# Designing a minibinder against CheD

A phenylalanine on a surface loop is the landmark of this site on CheD, a probable chemoreceptor glutamine deamidase from a Planctomycetota bacterium. The starting design was a helical minibinder of 74 residues. All structures here were predicted, and every change in binding was computed from them rather than measured.

Target sequence: MAGLDFAKEGQLLETLLGSCVGIVLWDRARKHGALAHIMLSDSAGRSGSVGKYADTAIPAMIQQLRSWGSLPSDLVSKIAGGATMFGSRTANDVGEKNIQAVRAHLKRFGVRIVAEHIGGTQGRVIRFNPADGSVQVTIARNVVAVL

Starting binder sequence: QLPEGPMSHAEFMRIAWENPQLYEMEAADGAEINRLLQELIELDEPDEALERELGRVARRAYREVQARRRRAAQ

Co-folded model of the target and the binder:
Amino acid sequence: MAGLDFAKEGQLLETLLGSCVGIVLWDRARKHGALAHIMLSDSAGRSGSVGKYADTAIPAMIQQLRSWGSLPSDLVSKIAGGATMFGSRTANDVGEKNIQAVRAHLKRFGVRIVAEHIGGTQGRVIRFNPADGSVQVTIARNVVAVL
Amino acid sequence: QLPEGPMSHAEFMRIAWENPQLYEMEAADGAEINRLLQELIELDEPDEALERELGRVARRAYREVQARRRRAAQ
């Protein structure tokens, strides 16, 4: 699965999340947006794709959407994932670290988070529709929320 | 019922999503799987040895959950 995808009206984006975080950026007026599936909070010392890390994915999302005409003030965010999978949460829970990094970076760029479906202990699938900004959340084959 | 052979991070996540009873696994298996998944996401490239180990632990955990559920149904 690609770590960073973009869509215009008429397209859908989907990803499966465990401790990873799905970051949706949506421009309501232009009906386009992006979905990042980040796995780690910090890229330092790593050569993975730009979409794998919160600190590289969020600037890349904003840069691409700016090329489509969206300023950060035109965007809202919806986030999901960050589960503590299988067993007890530890002091260095990857899901919690990822959530904290995503919040910090979105705040730094001035993009408001307007909906969340985070934490828990199970994986979830999200599906983002740029036409209306909806983010459908599915756990164990059931739709449990629409953000 | 789980596939044989190496199992990537993404494959494991899909299997867990399709088989929610896996969340009933023993804590020790869960910890081992979490460690393996963490090691896999921190690598720049696939690692066959880690993927084989993940597959082995996942299949063991799945069998144990299924056996426990059969006993509980008696």
């Amino acid at each position: 699965m690609a770590g960073l995808d973009f869509a215009k009206e008429g397209q859908l984006l989907e990803t499966l999340l465990g401790s990873c975080v799905g970051i949706v950026l949506w421009d309501r007026a232009r009906k386009h947006g992006a979905l990042a599936h980040i796995m780690l909070s910090d890229s330092a010392g790593r050569s993975g794709s730009v979409g794998k890390y919160a600190d590289t994915a969020i600037p890349a999302m904003i840069q691409q959407l700016r090329s489509w005409g969206s300023l950060p003030s035109d965007l809202v965010s919806k986030i999901a994932g960050g589960a503590t999978m299988f067993g007890s949460r530890t002091a260095n829970d990857v899901g919690e670290k990822n959530i904290q990094a995503v919040r910090a970076h979105l705040k730094r760029f001035g993009v408001r988070i307007v909906a969340e479906h985070i934490g828990g202990t199970q994986g979830r699938v999200i599906r983002f529709n740029p036409a209306d900004g909806s983010v459908q959340v599915t756990i164990a084959r059931n739709v449990v929320a629409v953000l | 019922q789980l596939p044989e052979g190496p199992m990537s991070h993404a494959e494991f996540m899909r299997i867990a999503w399709e088989n929610p009873q896996l969340y009933e696994m023993e804590a020790a298996d869960g910890a081992e799987i979490n460690r393996l998944l963490q090691e896999l996401i921190e690598l720049d490239e696939p690692d066959e040895a880690l993927e084989r180990e993940l597959g082995r632990v996942a299949r063991r955990a799945y069998r144990e959950v299924q056996a426990r559920r059969r006993r509980a149904a008696q």

The binder surrounded that phenylalanine, target F86, with side chains from all three helices. Its first helix also met the target's strands, while the end of its third lay against target M39, L40 and K52. Each variant was made from the best design so far and compared with it.

## The edges of the site and the third helix

The first variant carried I41F, in the third helix, where the isoleucine packed on target M39 and L40 and made a backbone hydrogen bond to target K52. Predicted binding was reduced. The phenylalanine kept those contacts, but binder N34 lost its packing on target F86, and binder E42 on target L40. The larger ring may have displaced the helix.

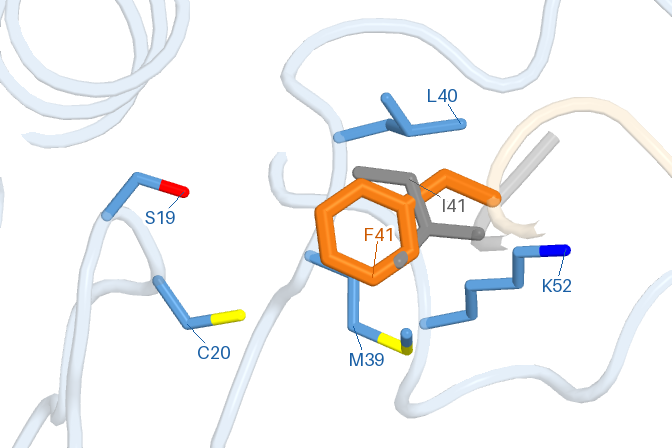
I41F, with the old side chain in gray, the new one in orange, and target residues including M39, L40 and K52 in blue. Here and below, any dashes link polar atoms that lie close in one sampled model; some don't hold up in repeat predictions, and the text doesn't count them.

P20V replaced a proline in the second helix that only grazed target A140. The calculation strongly disfavored it, and no reliable binding pose emerged. So slight a contact does not explain the loss; the rigid proline may have helped set the turn into this helix.

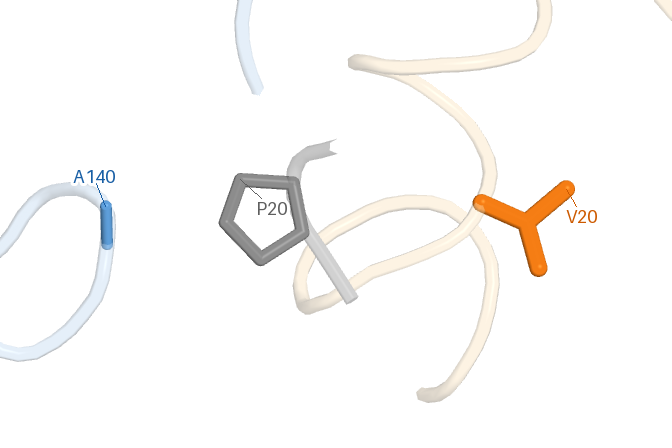
P20V near target A140, with the variant laid onto the earlier design's pose.

I15V shortened a first-helix side chain that had no consistent contact with the target. It was predicted to be neutral. The valine likewise stayed clear of the target, and binder N34 lost its packing on target F86 at no evident cost.

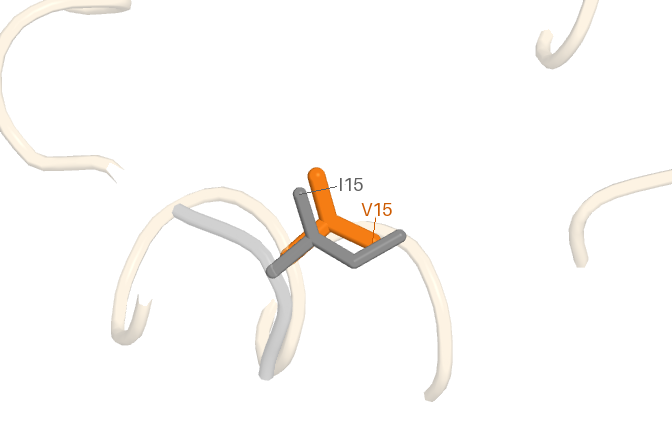
I15V, with no target residue close enough to be drawn.

In the third helix, I33V removed one carbon from a side chain resting against target F86. This was expected to enhance affinity, and the variant became the best design so far. Valine still packed on the ring, so the contacts do not explain the gain, though a smaller branched residue may have let F86 settle more comfortably.

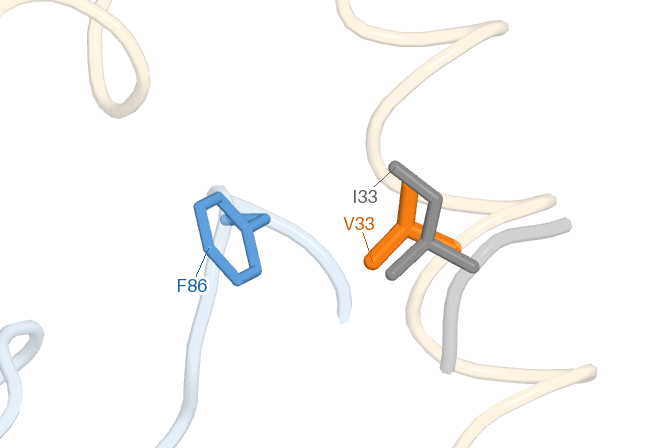
I33V beside target F86.

## The first two helices

Y23L changed a second-helix tyrosine that packed on target M85, F86 and Q122 and hydrogen-bonded to the backbone of target G123. The substitution was predicted to be deleterious. Leucine retained only the F86 contact, although binder W17 gained one with target G123. Lacking the tyrosine's reach and hydroxyl, leucine apparently could not bridge the two target loops.

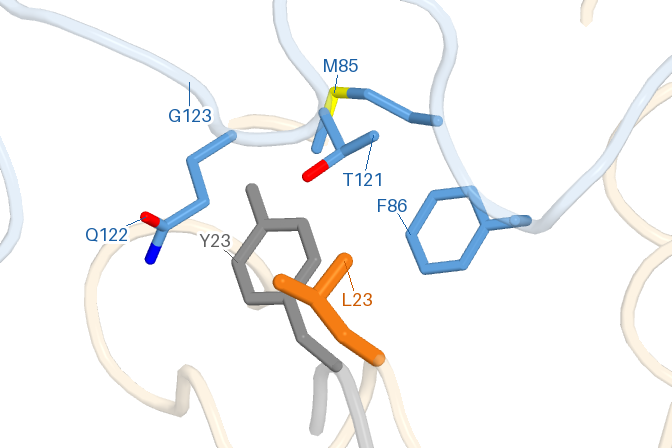
Y23L among target M85, F86, Q122 and G123.

I15V returned together with N19H, in the loop after the first helix; neither original residue steadily touched the target. Predicted binding was essentially unchanged. The replacements made no lasting contact either, consistent with positions outside the interface.

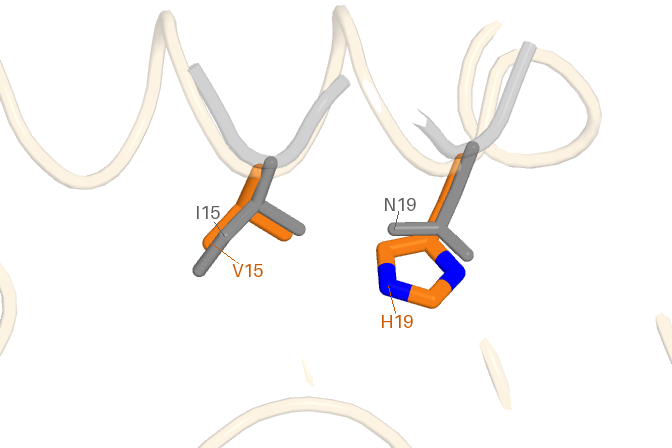
I15V and N19H, with no target residue near enough to show.

E11R reversed the charge of a first-helix residue with no regular partner on the target. The calculation was indifferent to it. Arginine also found no partner, suggesting that charge mattered little here.

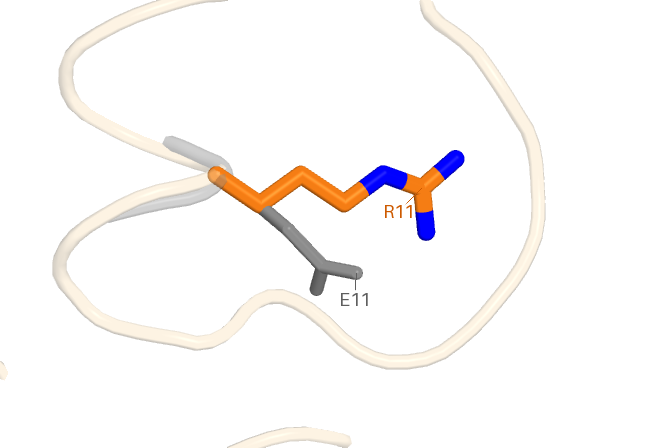
E11R, with no target residue within drawing range.

M13K and A16G were combined in the first helix, where the methionine packed on target L16 and M85 and the alanine brushed target F86. The pair was expected to reduce affinity sharply, and the binder could not be placed with confidence. Lysine would bring a charge into a nonpolar patch, and glycine tends to destabilize helices; either could have been responsible.

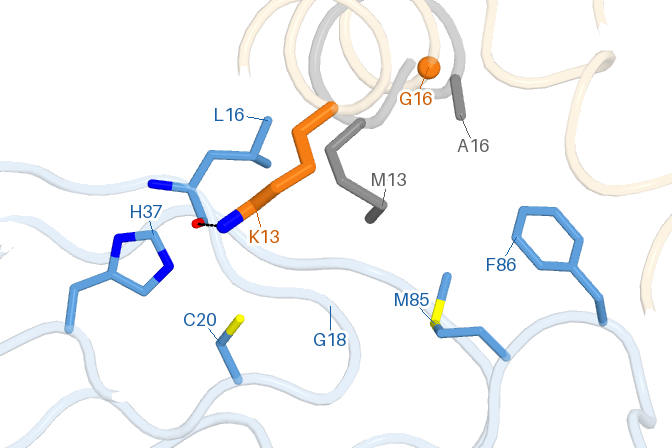
M13K and A16G near target L16, M85 and F86.

## Around target F86

N34D altered a third-helix asparagine that, in the best design so far, hydrogen-bonded to the backbone of target M85 and S88. The calculation disfavored the change. Aspartate kept the S88 bond and packed on target F86 and S88, but lost the M85 bond. Asparagine can donate a hydrogen bond to a backbone carbonyl and charged aspartate cannot, which probably accounts for the difference.

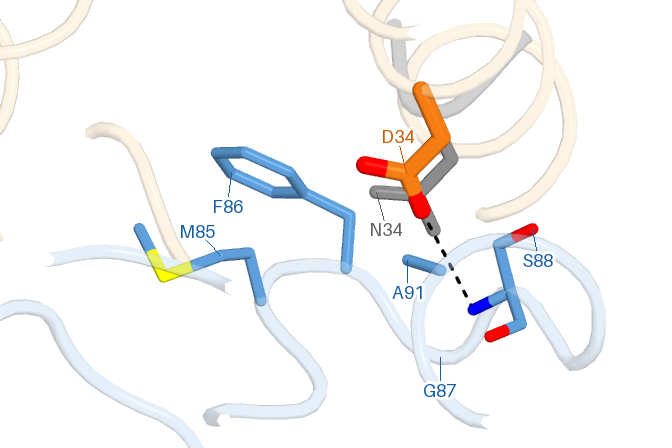
N34D beside the target loop containing M85, F86 and S88.

M25V affected the loop between the second and third helices, where methionine lay against target F86. Predicted binding was reduced. Valine scarcely reached the ring, suggesting that this position needed the longer side chain.

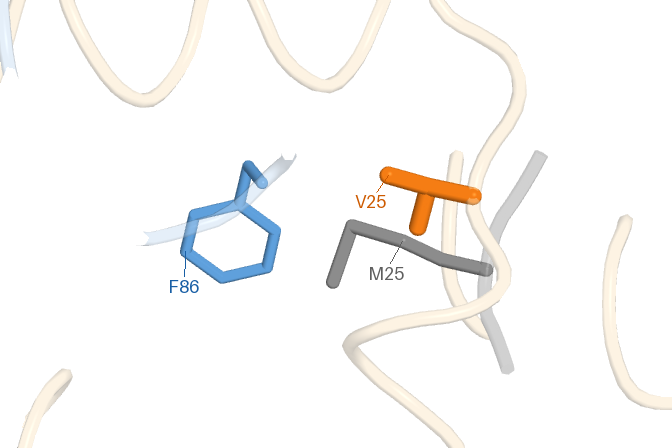
M25V next to target F86.

The next variant paired A16V with E32Q. The first-helix alanine made only glancing contact with target F86, and the third-helix glutamate had no steady target contact. Predicted binding was improved, and both substitutions were carried forward alongside I33V. Valine now packed on F86, while glutamine remained off the interface. Filling space beside the ring is a plausible explanation, but neither substitution was tested alone.

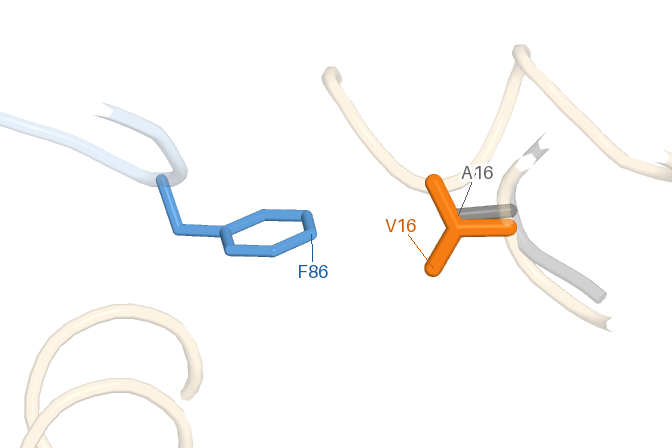
A16V beside target F86.

L22N put a polar side chain in place of a second-helix leucine at the very edge of contact with target F86. It was predicted to be highly deleterious, leaving no trustworthy pose. That faint contact explains little, but the leucine may have supported the binder's own nonpolar packing.

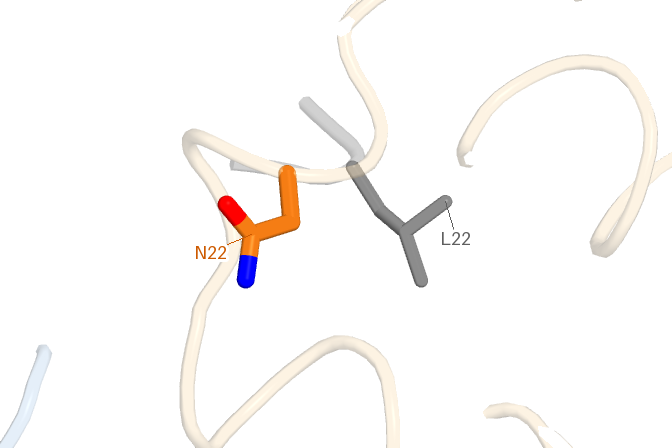
L22N, with no target residue close enough to appear.

## The target M39 to S47 stretch and the F86 loop

H9R and E42K were introduced together. The first-helix histidine packed on target M39, while the third-helix glutamate packed on target L40 and formed a salt bridge with target R46. Predicted binding fell steeply. Arginine still packed on M39, but lysine lost the salt bridge and only skimmed target L40, R46, K52 and Y53. Binder D44 also lost its packing and backbone-directed bond at target S47, and binder W17 left target I139. Repulsion from R46 and K52 is a likely cause, although H9R may have contributed.

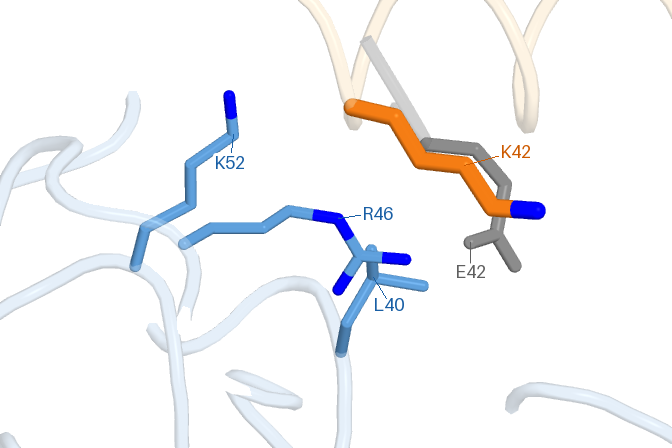
E42K near target L40, R46 and K52.

E18Q and N34R changed a first-helix glutamate that just reached target R141 and the asparagine now bonded to the backbone of target M85 and F86. The combination was strongly disfavored by the calculation, which produced no dependable pose. Arginine may have been too long to reproduce the asparagine's close hydrogen bonds, but the removal of a negative charge near R141 cannot be discounted.

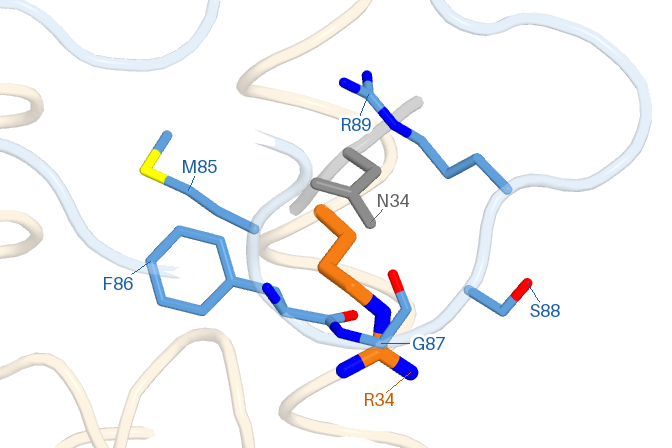
N34R beside target M85, F86 and R89, with the variant laid onto the earlier design's pose.

M25V was tried again, now with V16 and Q32 in the binder and the methionine still packed on target F86. It was once more expected to reduce affinity. Valine hardly touched the ring, and binder D44 lost its packing on target S47 and its bond to that residue's backbone. The repeat supported a need for reach at this position.

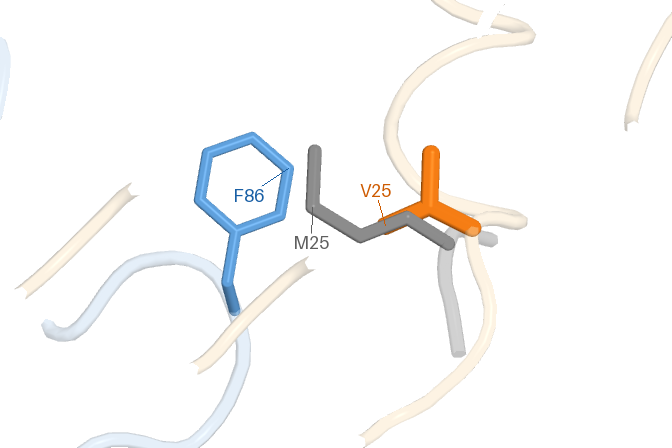
M25V and target F86.

A31G removed a third-helix methyl group that grazed target F86. It came with D44Y, in the loop after that helix, where aspartate packed on target R46 and S47 and hydrogen-bonded to the serine's side chain and backbone. Predicted binding was greatly reduced, and the binder's placement became uncertain. A bulky tyrosine would struggle to mimic the aspartate's compact polar contacts, while glycine may have loosened the helix; their effects could not be separated.

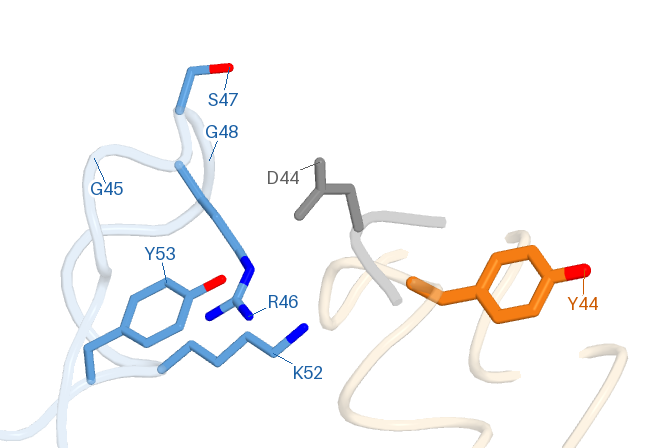
D44Y near target R46, S47 and K52.

## The F86 pocket and the target's strands

G30Q added a side chain to a third-helix glycine lying just within reach of target F86. The substitution was expected to reduce affinity substantially. Glutamine packed on the ring, but binder N34 lost its hydrogen bond to the backbone of target M85. The glycine probably left room for the target loop to approach, so the added contact may have amounted to crowding.

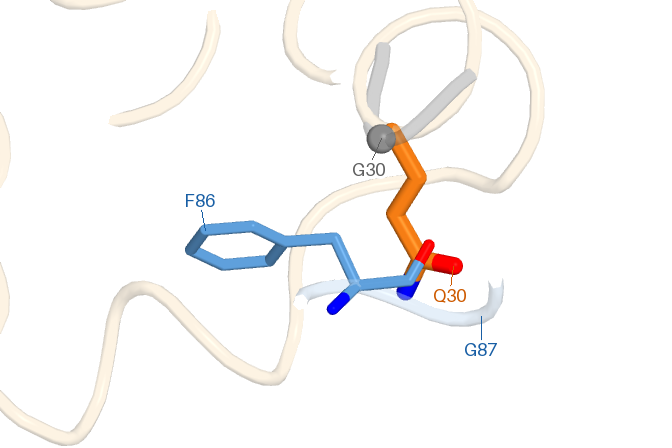
G30Q beside target F86 and G87.

A31L and V33L enlarged two third-helix residues, the alanine that brushed target F86 and the valine that packed on it. Together they were predicted to be strongly deleterious. Neither leucine kept a steady target contact. Extra bulk may have disturbed the seating of the helix, though the loss could not be assigned to one position.

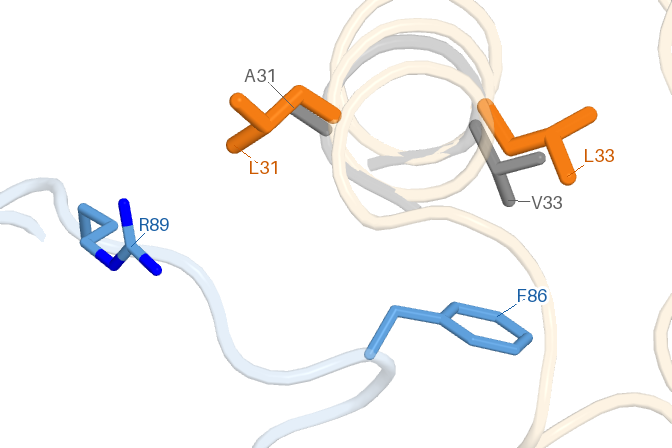
A31L and V33L near target F86 and R89.

V16A and W17Y shrank neighboring first-helix residues. The valine packed on target F86, and the tryptophan spread across target L16, R124, V125, T138 and I139. The calculation heavily disfavored the pair. Alanine still packed on F86. Tyrosine kept L16, R124 and V125, gained target G123 and hydrogen-bonded to the T138 backbone, but no longer packed on T138 or I139. Binder M13 also lost target M85, and binder E42 lost target L40. The new bond apparently did not make up for the smaller nonpolar surfaces, although each substitution's share remained unknown.

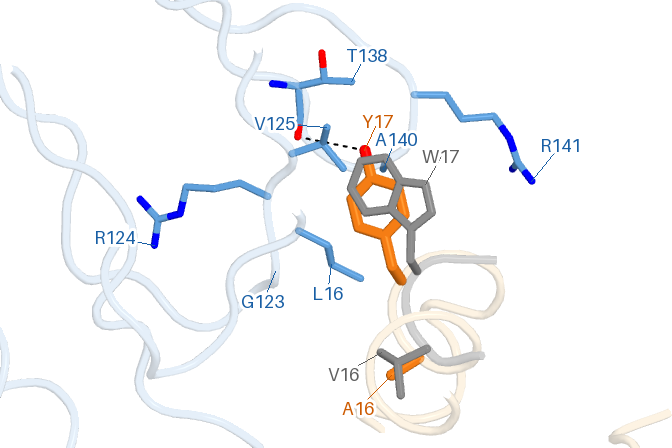
W17Y and V16A, with target residues including L16, R124, V125 and T138.

## The complete interface

The best design overall carried A16V, E32Q and I33V. Its predicted binding was much improved over the start, and its interface was modelled with confidence.

Final binder sequence: QLPEGPMSHAEFMRIVWENPQLYEMEAADGAQVNRLLQELIELDEPDEALERELGRVARRAYREVQARRRRAAQ

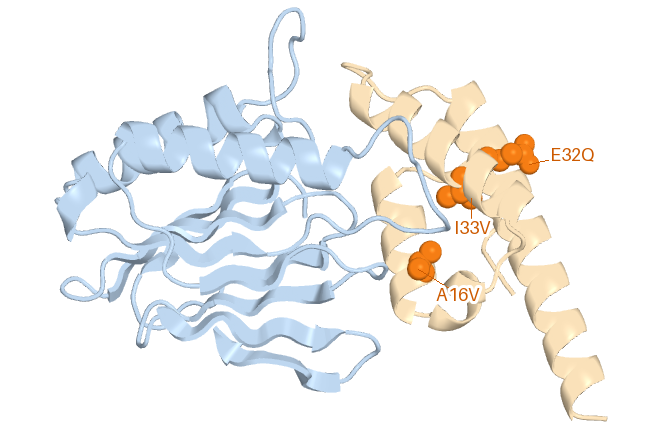
The final complex, with the target in pale blue, the binder in pale orange and the side chains that differ from the start as orange spheres.

The predictions favor a closely fitted nonpolar pocket for target F86, formed by binder F12, V16, Y23, M25 and V33. Position 25 needs reach, position 33 does best with compact valine, and position 30 is best left as glycine. Binder Y23 should keep the ring and hydroxyl that link this pocket to target G123, and N34 the amide that bonds to the target loop's backbone.

Beyond the pocket, the favored design has binder M13 against target M85, the broad W17 ring on the strands, and I41 in preference to phenylalanine against target M39 and L40. Acidic E42 and D44 suit the target loop bearing R46 and S47. The support for M13, V16, W17, E42 and D44 is less direct because they were changed only in pairs.

Binder positions 11, 15 and 19 tolerated the substitutions tried, whereas P20 and L22 appear worth preserving despite their faint target contacts. The predictions argue against crowding target F86, putting charge into the nonpolar patch, and facing target R46 and K52 with a positive side chain.